# Side-chain replacements in a nanobody directed at a DUF5615 family PIN-like protein

The target was a bacterial PIN-like protein of the DUF5615 family, possibly represented here by a single domain. Its binding site combined a helical surface bearing small hydrophobic side chains, a cluster of aspartates and an arginine-rich group of strands and loops.

Target sequence: MTLLVDMNLPPTFASALESAGFSAVHWSDVGAPTADDFEILAWARQHGRVLITHDLDFSAILAASGDDAPSVVQLRAQDMLAPQLLQIVRMALTQHAAQIRRGALLSINEAGTRVRVLPLNR

The binder was a 123-residue nanobody (VHH), numbered sequentially rather than by an antibody scheme.

Starting design: QVQLVESGGGLVQAGGSLRLSCAASGAYSGFYTMTWFRQAPGKEREFVAAVKVRNGKTTYLPSVKGRFTISRDNAKNTVYLQMSSLKPEDTAVYYCGGFKDDDDDEDFDEEYWGQGTQVTVSS

Modelled complex:
Amino acid sequence: MTLLVDMNLPPTFASALESAGFSAVHWSDVGAPTADDFEILAWARQHGRVLITHDLDFSAILAASGDDAPSVVQLRAQDMLAPQLLQIVRMALTQHAAQIRRGALLSINEAGTRVRVLPLNR
Amino acid sequence: QVQLVESGGGLVQAGGSLRLSCAASGAYSGFYTMTWFRQAPGKEREFVAAVKVRNGKTTYLPSVKGRFTISRDNAKNTVYLQMSSLKPEDTAVYYCGGFKDDDDDEDFDEEYWGQGTQVTVSS
């Protein structure tokens, strides 16, 4: 499973995911910091990467486009410490790996993980 | 219940301009993103533009970037799509979408869609 970490998460989060056994890159290492959300989402689709983000706008783009990829993990727990956030993301990626490989939107908060199968307009 | 209503579509010559509007009827609050998408007959639905309510950041389909501008008027709960340098390939029904955060941890975001407005660009 290969991951793309959005600009609204620090590059150290991508490093932590690599230390946990995932292949991860931060957007700052592959694209312009001024790239808009469509560009980031299109890049993730083209490179077969799962996008990890605090930004809720990616779900809106997926819903409007009706695309079945890339899979997106939305983190709604912005007040969590980075080690706790890493643990939650690791567990969600492991538990939902099959759905993520097929195309899914995951929404993660303190209560748990919600999964929608792409495309969202279904 | 919130309804999104598009207006401003019509027939225009290539190179021309139109301004689309999308007004939220009913009680509006809490949209974090508003979008435009389009669909031409026999084609897949296509994302066009989005604007974040919090900071005004915009996102565009590459083929319209530089020609289309999305903007919003928070006081009127209205989003606009200013379309210029129109091409025949821009011919489509244009739809407005709005996305609200669900206060309940159990559910995903609420999605609202308009009924569409026709834009026809003649050569």
């Amino acid at each position: 499973m290969t991951l793309l970490v959005d600009m609204n998460l620090p590059p150290t989060f991508a490093s932590a995911l690599e230390s946990a056994g995932f292949s991860a890159v931060h957007w700052s290492d592959v694209g312009a910091p001024t790239a808009d959300d469509f560009e980031i989402l299109a890049w993730a689709r083209q490179h077969g990467r799962v996008l990890i983000t605090h930004d809720l706008d990616f779900s809106a783009i997926l819903a409007a486009s009706g695309d079945d990829a890339p899979s997106v993990v939305q983190l709604r727990a912005q007040d969590m410490l980075a080690p706790q956030l890493l643990q939650i993301v690791r567990m969600a990626l492991t538990q939902h790996a099959a759905q993520i490989r097929r195309g899914a939107l995951l929404s993660i908060n303190e209560a748990g993980t919600r999964v929608r199968v792409l495309p969202l307009n279904r | 219940q919130v309804q999104l209503v598009e207006s401003g579509g019509g027939l225009v010559q290539a190179g021309g301009s139109l301004r689309l509007s999308c007004a939220a009827s009913g009680a509006y609050s809490g949209f974090y993103t508003m979008t435009w998408f389009r669909q031409a007959p026999g084609k897949e639905r296509e994302f066009v533009a989005a604007v974040k309510v919090r900071n005004g950041k915009t996102t565009y389909l590459p083929s319209v970037k530089g020609r289309f501008t999305i903007s919003r008027d928070n006081a009127k709960n209205t989003v606009y799509l200013q379309m210029s340098s129109l091409k025949p390939e821009d011919t489509a029904v244009y739809y407005c979408g709005g996305f609200k955060d669900d206060d309940d941890d159990e559910d995903f975001d609420e999605e609202y869609w308009g009924q569409g407005t026709q834009v026809t660009v003649s050569s």

All structures were modelled, and every outcome was a prediction drawn from the modelled interface, not a measurement. In the starting design, CDR2 faced the target's aspartates, framework residues covered its helices, and CDR3 reached toward its arginines. Each mutant was made from, and compared with, the best design so far. All replacements were in the binder.

## Lysine 57 to glycine and phenylalanine 108 to isoleucine

Predicted affinity was essentially unchanged, and the starting design was retained. In CDR2, Gly57 gave up the lysine's salt bridge to target Asp37. In CDR3, Phe108 had lain across target Leu105, Ser107, Arg114, Val115 and Arg116, whereas the smaller isoleucine reached only Arg116. The contacts did not explain why these losses were tolerated.

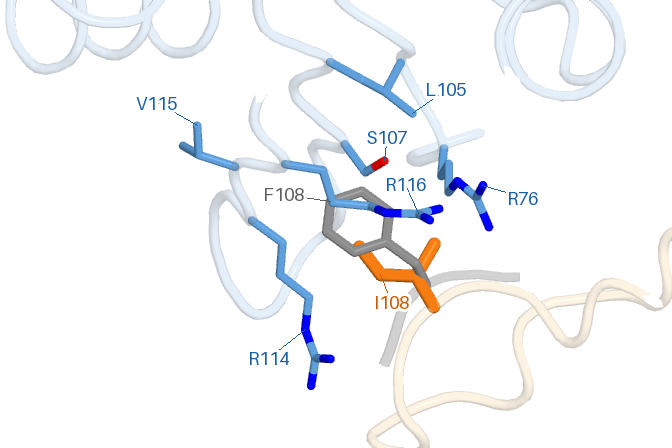
Phenylalanine 108 to isoleucine near target Leu105, Arg114 and Arg116, with the old side chain gray, the new one orange and target residues blue. Each close-up shows one of several predicted models, with close polar atoms joined by dashes; the text follows the consensus of the predictions, so the two can differ.

## Lysine 52 to arginine, threonine 59 to serine, aspartate 101 to serine and aspartate 109 to glutamate

This mutant was predicted to bind far worse, with no reliable bound arrangement. Lys52 of CDR2 had formed salt bridges with target Asp37, Asp55 and Asp57, and Thr59 had rested against target Asp36, Asp37 and Phe38. Both CDR3 aspartates had paired with target Arg76. Arginine and glutamate preserved charge but altered reach, while the serines removed a methyl group and a charge. Any of these could have contributed.

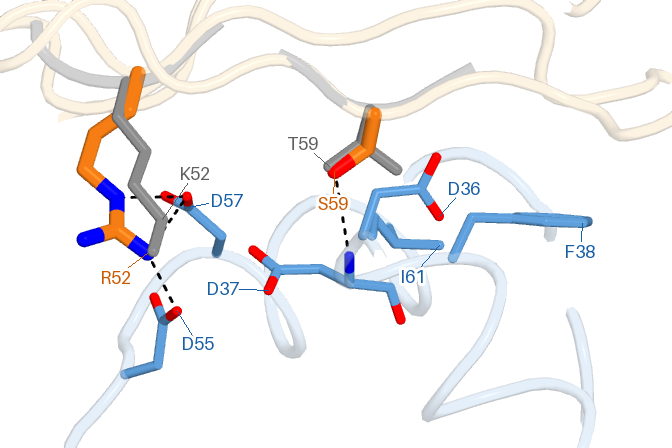
Lysine 52 to arginine and threonine 59 to serine beside target Asp36, Asp37, Phe38, Asp55 and Asp57.

## Lysine 52 to glutamine, phenylalanine 99 to valine, phenylalanine 108 to glycine and glutamate 111 to glutamine

Predicted affinity decreased sharply, and the binder could not be placed with confidence. The glutamines removed charges that had paired Lys52 with the target's aspartates and Glu111 with target Arg116. CDR3 also lost the ring of Phe99, which had covered target Ala60 and Ala63, and that of Phe108. Both electrostatic attraction and packing probably suffered.

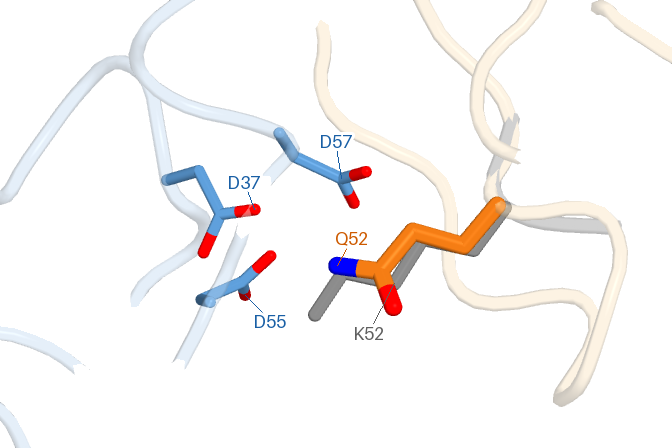
Lysine 52 to glutamine, laid onto the earlier design's pose, with target Asp37, Asp55 and Asp57.

## Threonine 33 to asparagine and aspartate 109 to asparagine

The pair underperformed badly in silico and gave no dependable complex. Thr33 of CDR1 had hydrogen-bonded to and rested on target Asp57. Asparagine could still donate a hydrogen bond, but with a different geometry, and at position 109 it could not maintain the salt bridge to target Arg76. The two effects could not be separated.

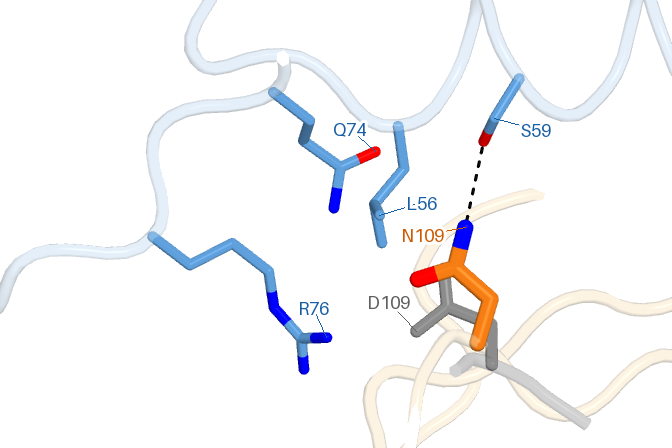
Aspartate 109 to asparagine near target Leu56, Gln74 and Arg76.

## Threonine 59 to alanine and aspartate 109 to lysine

Together these replacements were predicted to be very harmful, leaving the binding mode uncertain. Alanine offered less surface to target Asp36, Asp37 and Phe38. Lysine put a positive charge where an aspartate had paired with target Arg76, which may have added repulsion.

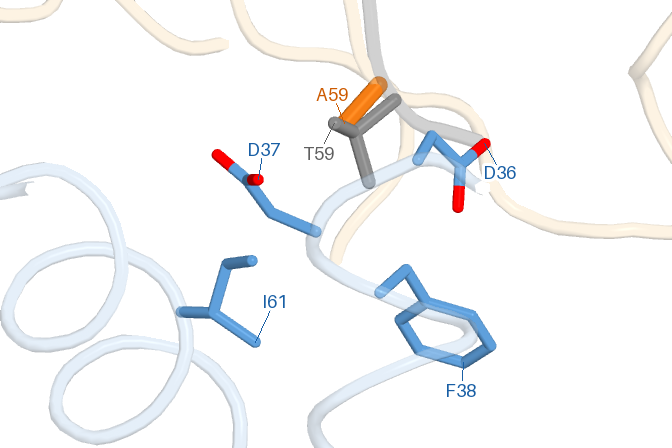
Threonine 59 to alanine with target Asp36, Asp37, Phe38 and Ile61.

## Glutamate 106 to proline

This CDR3 replacement was predicted to be harmless but brought no gain, so it was not kept. Glu106 had only grazed target Arg114. The backbone of Pro106 hydrogen-bonded to target Arg76, while binder Phe108 lost its packing on target Leu105, Ser107 and Val115. The gain and losses may have offset each other.

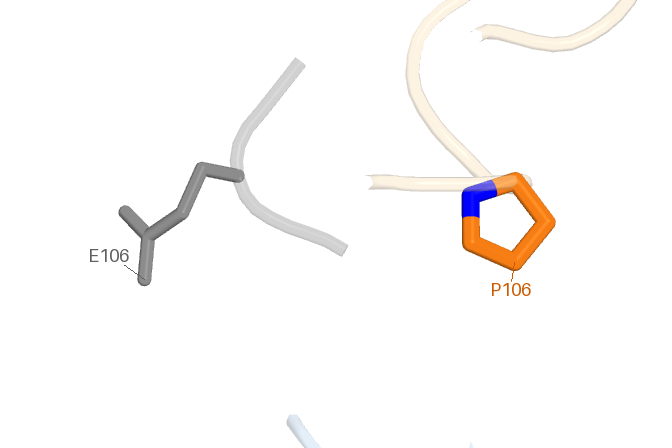
Glutamate 106 to proline, with the old binder laid onto the new pose and no target residue close enough to draw.

## Threonine 35 to serine

The mutant was predicted to bind much worse, and its position on the target was poorly defined. Thr35 of CDR1 had made only marginal contact with target Ala60 and Ala64, too little to explain so large an effect. Its methyl group may have filled space at the interface or supported neighbouring binder side chains.

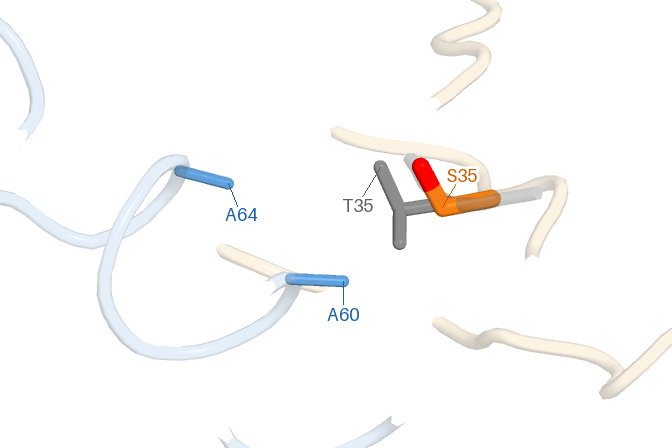
Threonine 35 to serine opposite target Ala60 and Ala64.

## Tyrosine 32 to leucine, aspartate 101 to glutamate, aspartate 105 to phenylalanine and aspartate 109 to asparagine

A large decrease in predicted affinity followed, without a credible complex. Tyr32 of CDR1 had leaned on target Leu56, Asp101 and Asp109 had paired with target Arg76, and Asp105 had brushed target Arg114. The replacements removed that ring and left CDR3 less acidic, plausibly a poorer match for the arginines.

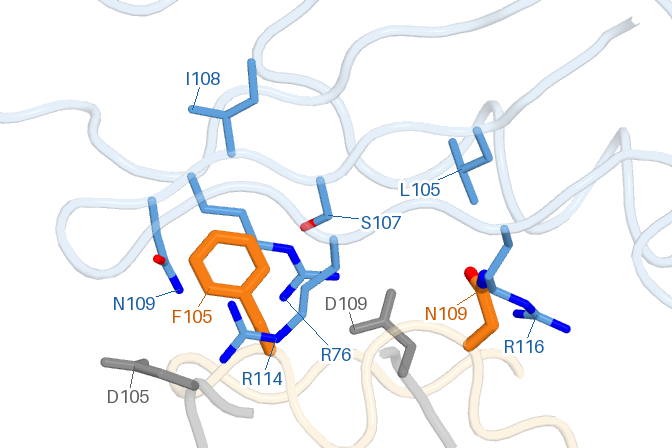
Aspartate 105 to phenylalanine and aspartate 109 to asparagine, laid onto the earlier design's pose, near target Arg76, Arg114 and Arg116.

## Tyrosine 32 to isoleucine, phenylalanine 99 to leucine, phenylalanine 108 to aspartate and glutamate 111 to glutamine

This combination underperformed by a wide margin in silico, and no convincing pose emerged. It removed the rings that had met target Leu56, the helical alanines and the strands, along with the charge facing target Arg116. Aspartate at position 108 might have suited the nearby arginines, but was unlikely to cover target Leu105 and Val115 well.

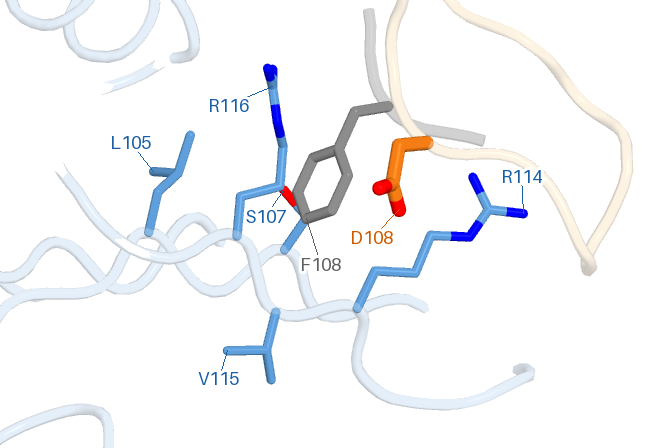
Phenylalanine 108 to aspartate against target Leu105, Arg114, Val115 and Arg116.

## Lysine 57 to valine, aspartate 105 to glutamine, glutamate 106 to glutamine and glutamate 111 to tryptophan

Predicted binding was far worse, and the docking was unreliable. Lys57 and Glu111 had formed salt bridges with target Asp37 and Arg116, respectively, and the other two acids had skimmed target Arg114. Because an earlier mutant had tolerated losing Lys57, the reduced acidity of CDR3 or the bulk of Trp111 seemed likelier causes.

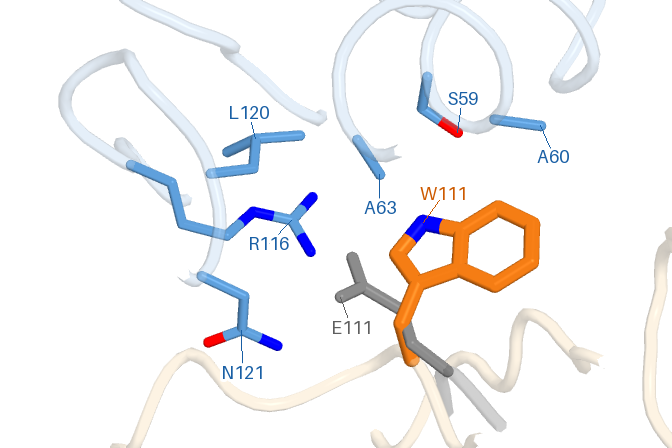
Glutamate 111 to tryptophan near target Ala60, Ala63, Arg116 and Leu120.

## Phenylalanine 108 to tryptophan and glutamate 111 to tyrosine

This mutant outperformed the starting design in silico and became the best design so far. Trp108 kept the packing on target Leu105, Ser107, Arg114 and Arg116, though not Val115. Tyr111 exchanged the salt bridge to target Arg116 for packing on target Ala63 and Ala64, contacts that framework Trp113 relinquished. Binder Thr35 and Phe99 gained packing on target Ala60 and Ser59, respectively. Small alanine side chains let a ring lie close to a helix, which may have helped, although neither replacement was tested alone.

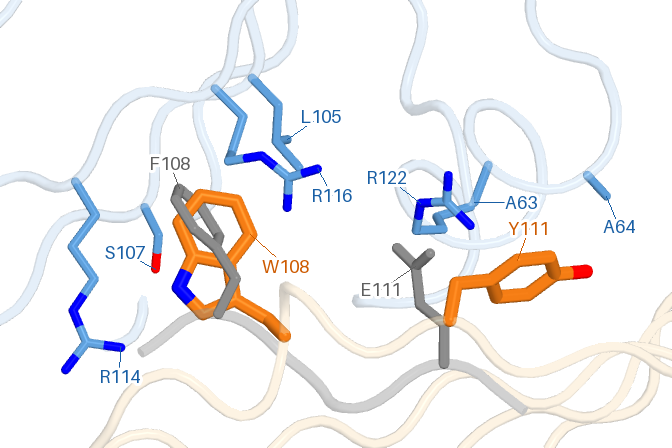
Phenylalanine 108 to tryptophan and glutamate 111 to tyrosine with target Ala63, Ala64, Leu105, Arg114 and Arg116.

## Glutamate 110 to arginine

The charge reversal was predicted to be strongly harmful and yielded no trustworthy pose. Glu110 of CDR3 had made no persistent contact with the target, so no lost interaction accounted for the result. An indirect effect on the loop's shape or charge, in this sequence context, was possible.

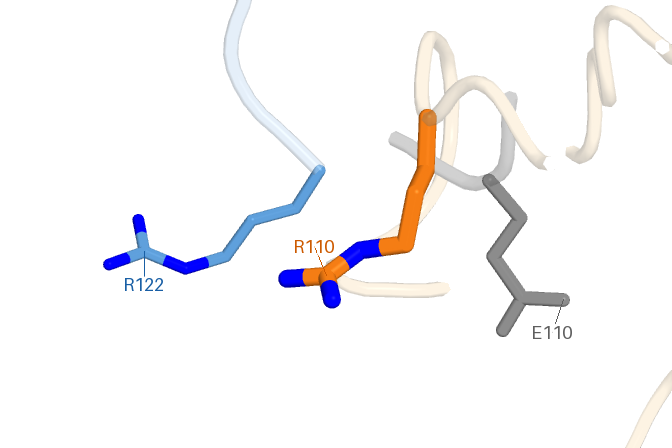
Glutamate 110 to arginine near target Arg122.

## Tyrosine 32 to serine, aspartate 101 to histidine, tryptophan 108 to valine and aspartate 109 to proline

Predicted affinity fell steeply, and the complex was not modelled with confidence. Serine and valine were much smaller than the rings that had met target Leu56 and the strands, and histidine removed the acid paired with target Arg76. Asp109 by then made only slight contact with target Arg116. The proline's own effect could not be judged.

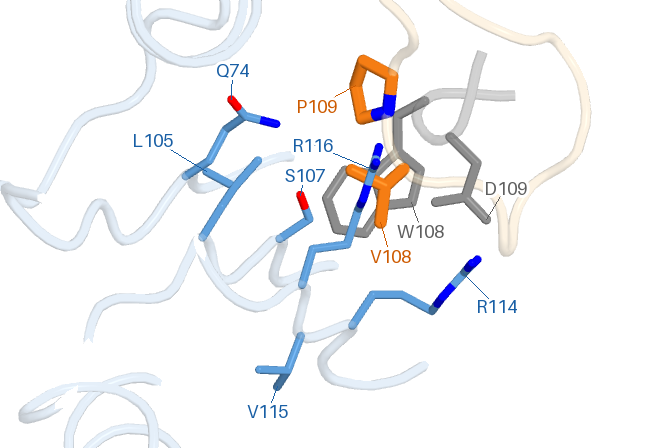
Tryptophan 108 to valine and aspartate 109 to proline near target Leu105, Arg114, Val115 and Arg116.

## Tyrosine 32 to tryptophan, threonine 35 to isoleucine, aspartate 103 to asparagine and tyrosine 111 to serine

The mutant was predicted to bind far worse. Trp32 still met target Leu56, and Ile35 still met target Ala60 and Ala64. In CDR3, Asn103 turned a glancing contact with target Arg76 into a hydrogen bond, and the backbone of Glu106 gained one to target Arg114. Ser111, however, no longer covered target Ala63 and Ala64. This was the clearest loss, though not a proven cause.

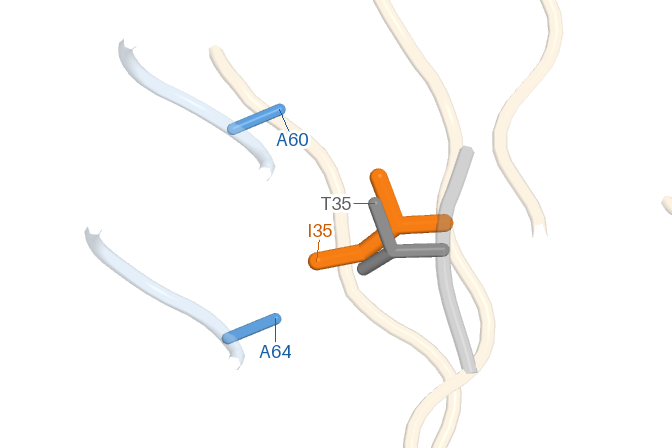
Threonine 35 to isoleucine opposite target Ala60 and Ala64.

## Tyrosine 32 to arginine, phenylalanine 99 to threonine, aspartate 105 to lysine and tyrosine 111 to arginine

In silico, this set greatly underperformed the best design so far and had no well-defined binding mode. It removed the rings covering target Leu56, Ser59, Ala60, Ala63 and Ala64. It also added positive charge near the target's arginines, so both poorer packing and repulsion were plausible.

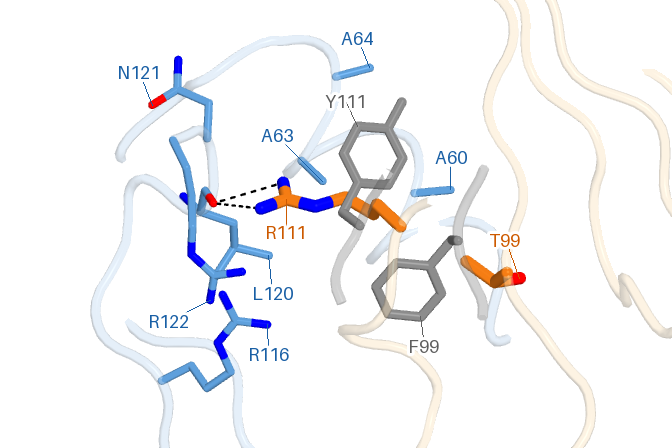
Tyrosine 111 to arginine and phenylalanine 99 to threonine near target Ala60, Ala63, Ala64 and Arg116.

## Aspartate 109 to proline

On its own, this replacement was predicted to be very helpful, and it was carried forward. Where aspartate had scarcely reached target Arg116, proline packed against it and target Leu120. The backbone of binder Trp108 gained a hydrogen bond to target Arg116, and binder Thr59 gained one to target Asp36, while binder Thr35 lost its packing on target Ala60. Proline restricts the backbone and may have held CDR3 against the strand. Its earlier showing therefore probably reflected the accompanying replacements.

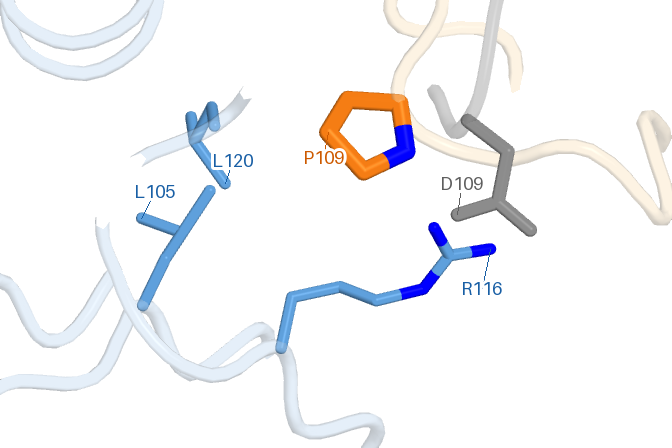
Aspartate 109 to proline with target Leu105, Arg116 and Leu120.

## Tyrosine 32 to histidine, threonine 33 to isoleucine, phenylalanine 99 to tyrosine and glutamate 110 to arginine

Predicted affinity increased, and all four replacements were kept. His32 maintained the contact with target Leu56. Ile33 gave up the hydrogen bond to target Asp57 but packed on target Leu56, Asp57 and Ala60. Tyr99 retained the ring's packing and added a hydrogen bond to target Ser59.

Binder Lys57 gained a salt bridge to target Asp57, and binder Asp101 and the backbone of Asp102 engaged target Arg114. Binder Thr59 lost packing on target Asp36 and Asp37, as did binder Asp103 on target Arg76. No single replacement could be credited. Arg110 made no lasting contact, and the contacts did not explain why it was tolerated here after being predicted harmful alone.

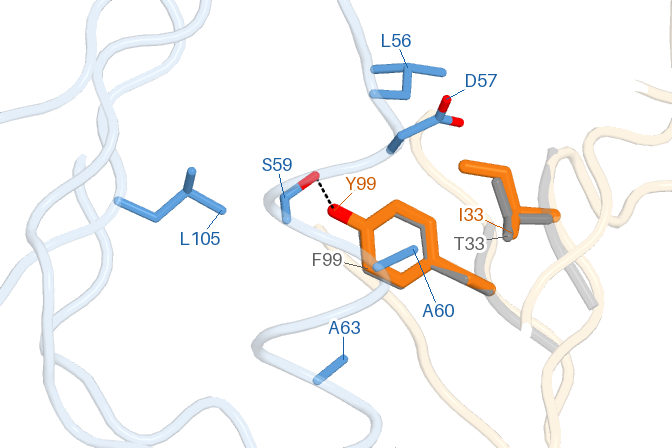
Phenylalanine 99 to tyrosine and threonine 33 to isoleucine with target Leu56, Asp57, Ser59, Ala60 and Ala63.

## Final design and interface preferences

The last mutant was the best overall, with a confidently modelled interface and far better predicted binding than the starting design. It carried His32, Ile33, Tyr99, Trp108, Pro109, Arg110 and Tyr111.

Final design: QVQLVESGGGLVQAGGSLRLSCAASGAYSGFHIMTWFRQAPGKEREFVAAVKVRNGKTTYLPSVKGRFTISRDNAKNTVYLQMSSLKPEDTAVYYCGGYKDDDDDEDWPRYYWGQGTQVTVSS

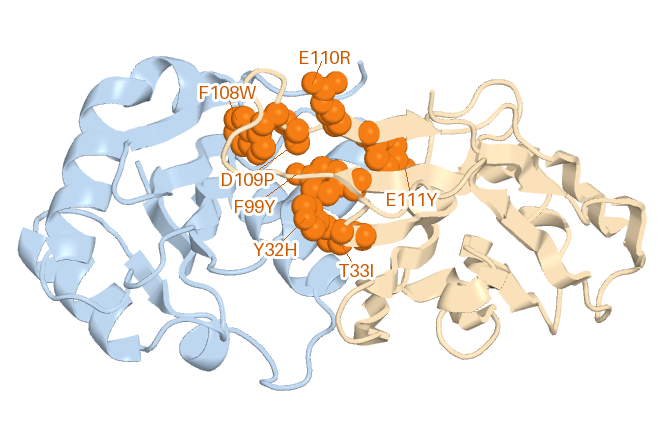
The final complex, with the target pale blue, the binder pale orange and side chains that differ from the start as orange spheres.

On the target's helices, the predictions favored close packing: aromatic rings at binder positions 99 and 111 over Ala60, Ala63 and Ala64, with His32 and Ile33 against target Leu56. Framework Phe37, Arg45, Phe47, Leu61 and Pro62 also contacted the helices but were never varied. On the strands, the predictions favored a large aromatic residue at binder position 108 followed by proline, the only replacement shown to help in isolation.

The favored design also matched the target's charges. Binder Lys52 and Lys57 faced the aspartate cluster, although Lys57 appeared dispensable in the starting design, and binder Asp101 and Asp103 paired with target Arg76 and Arg114.

The predictions argued against shrinking binder Thr35 to serine and against introducing Arg110 alone. More tentatively, since the evidence came from combined replacements, they disfavored altering Lys52 or Asp101, shrinking Thr59, removing several interface rings at once or stripping several acids from CDR3.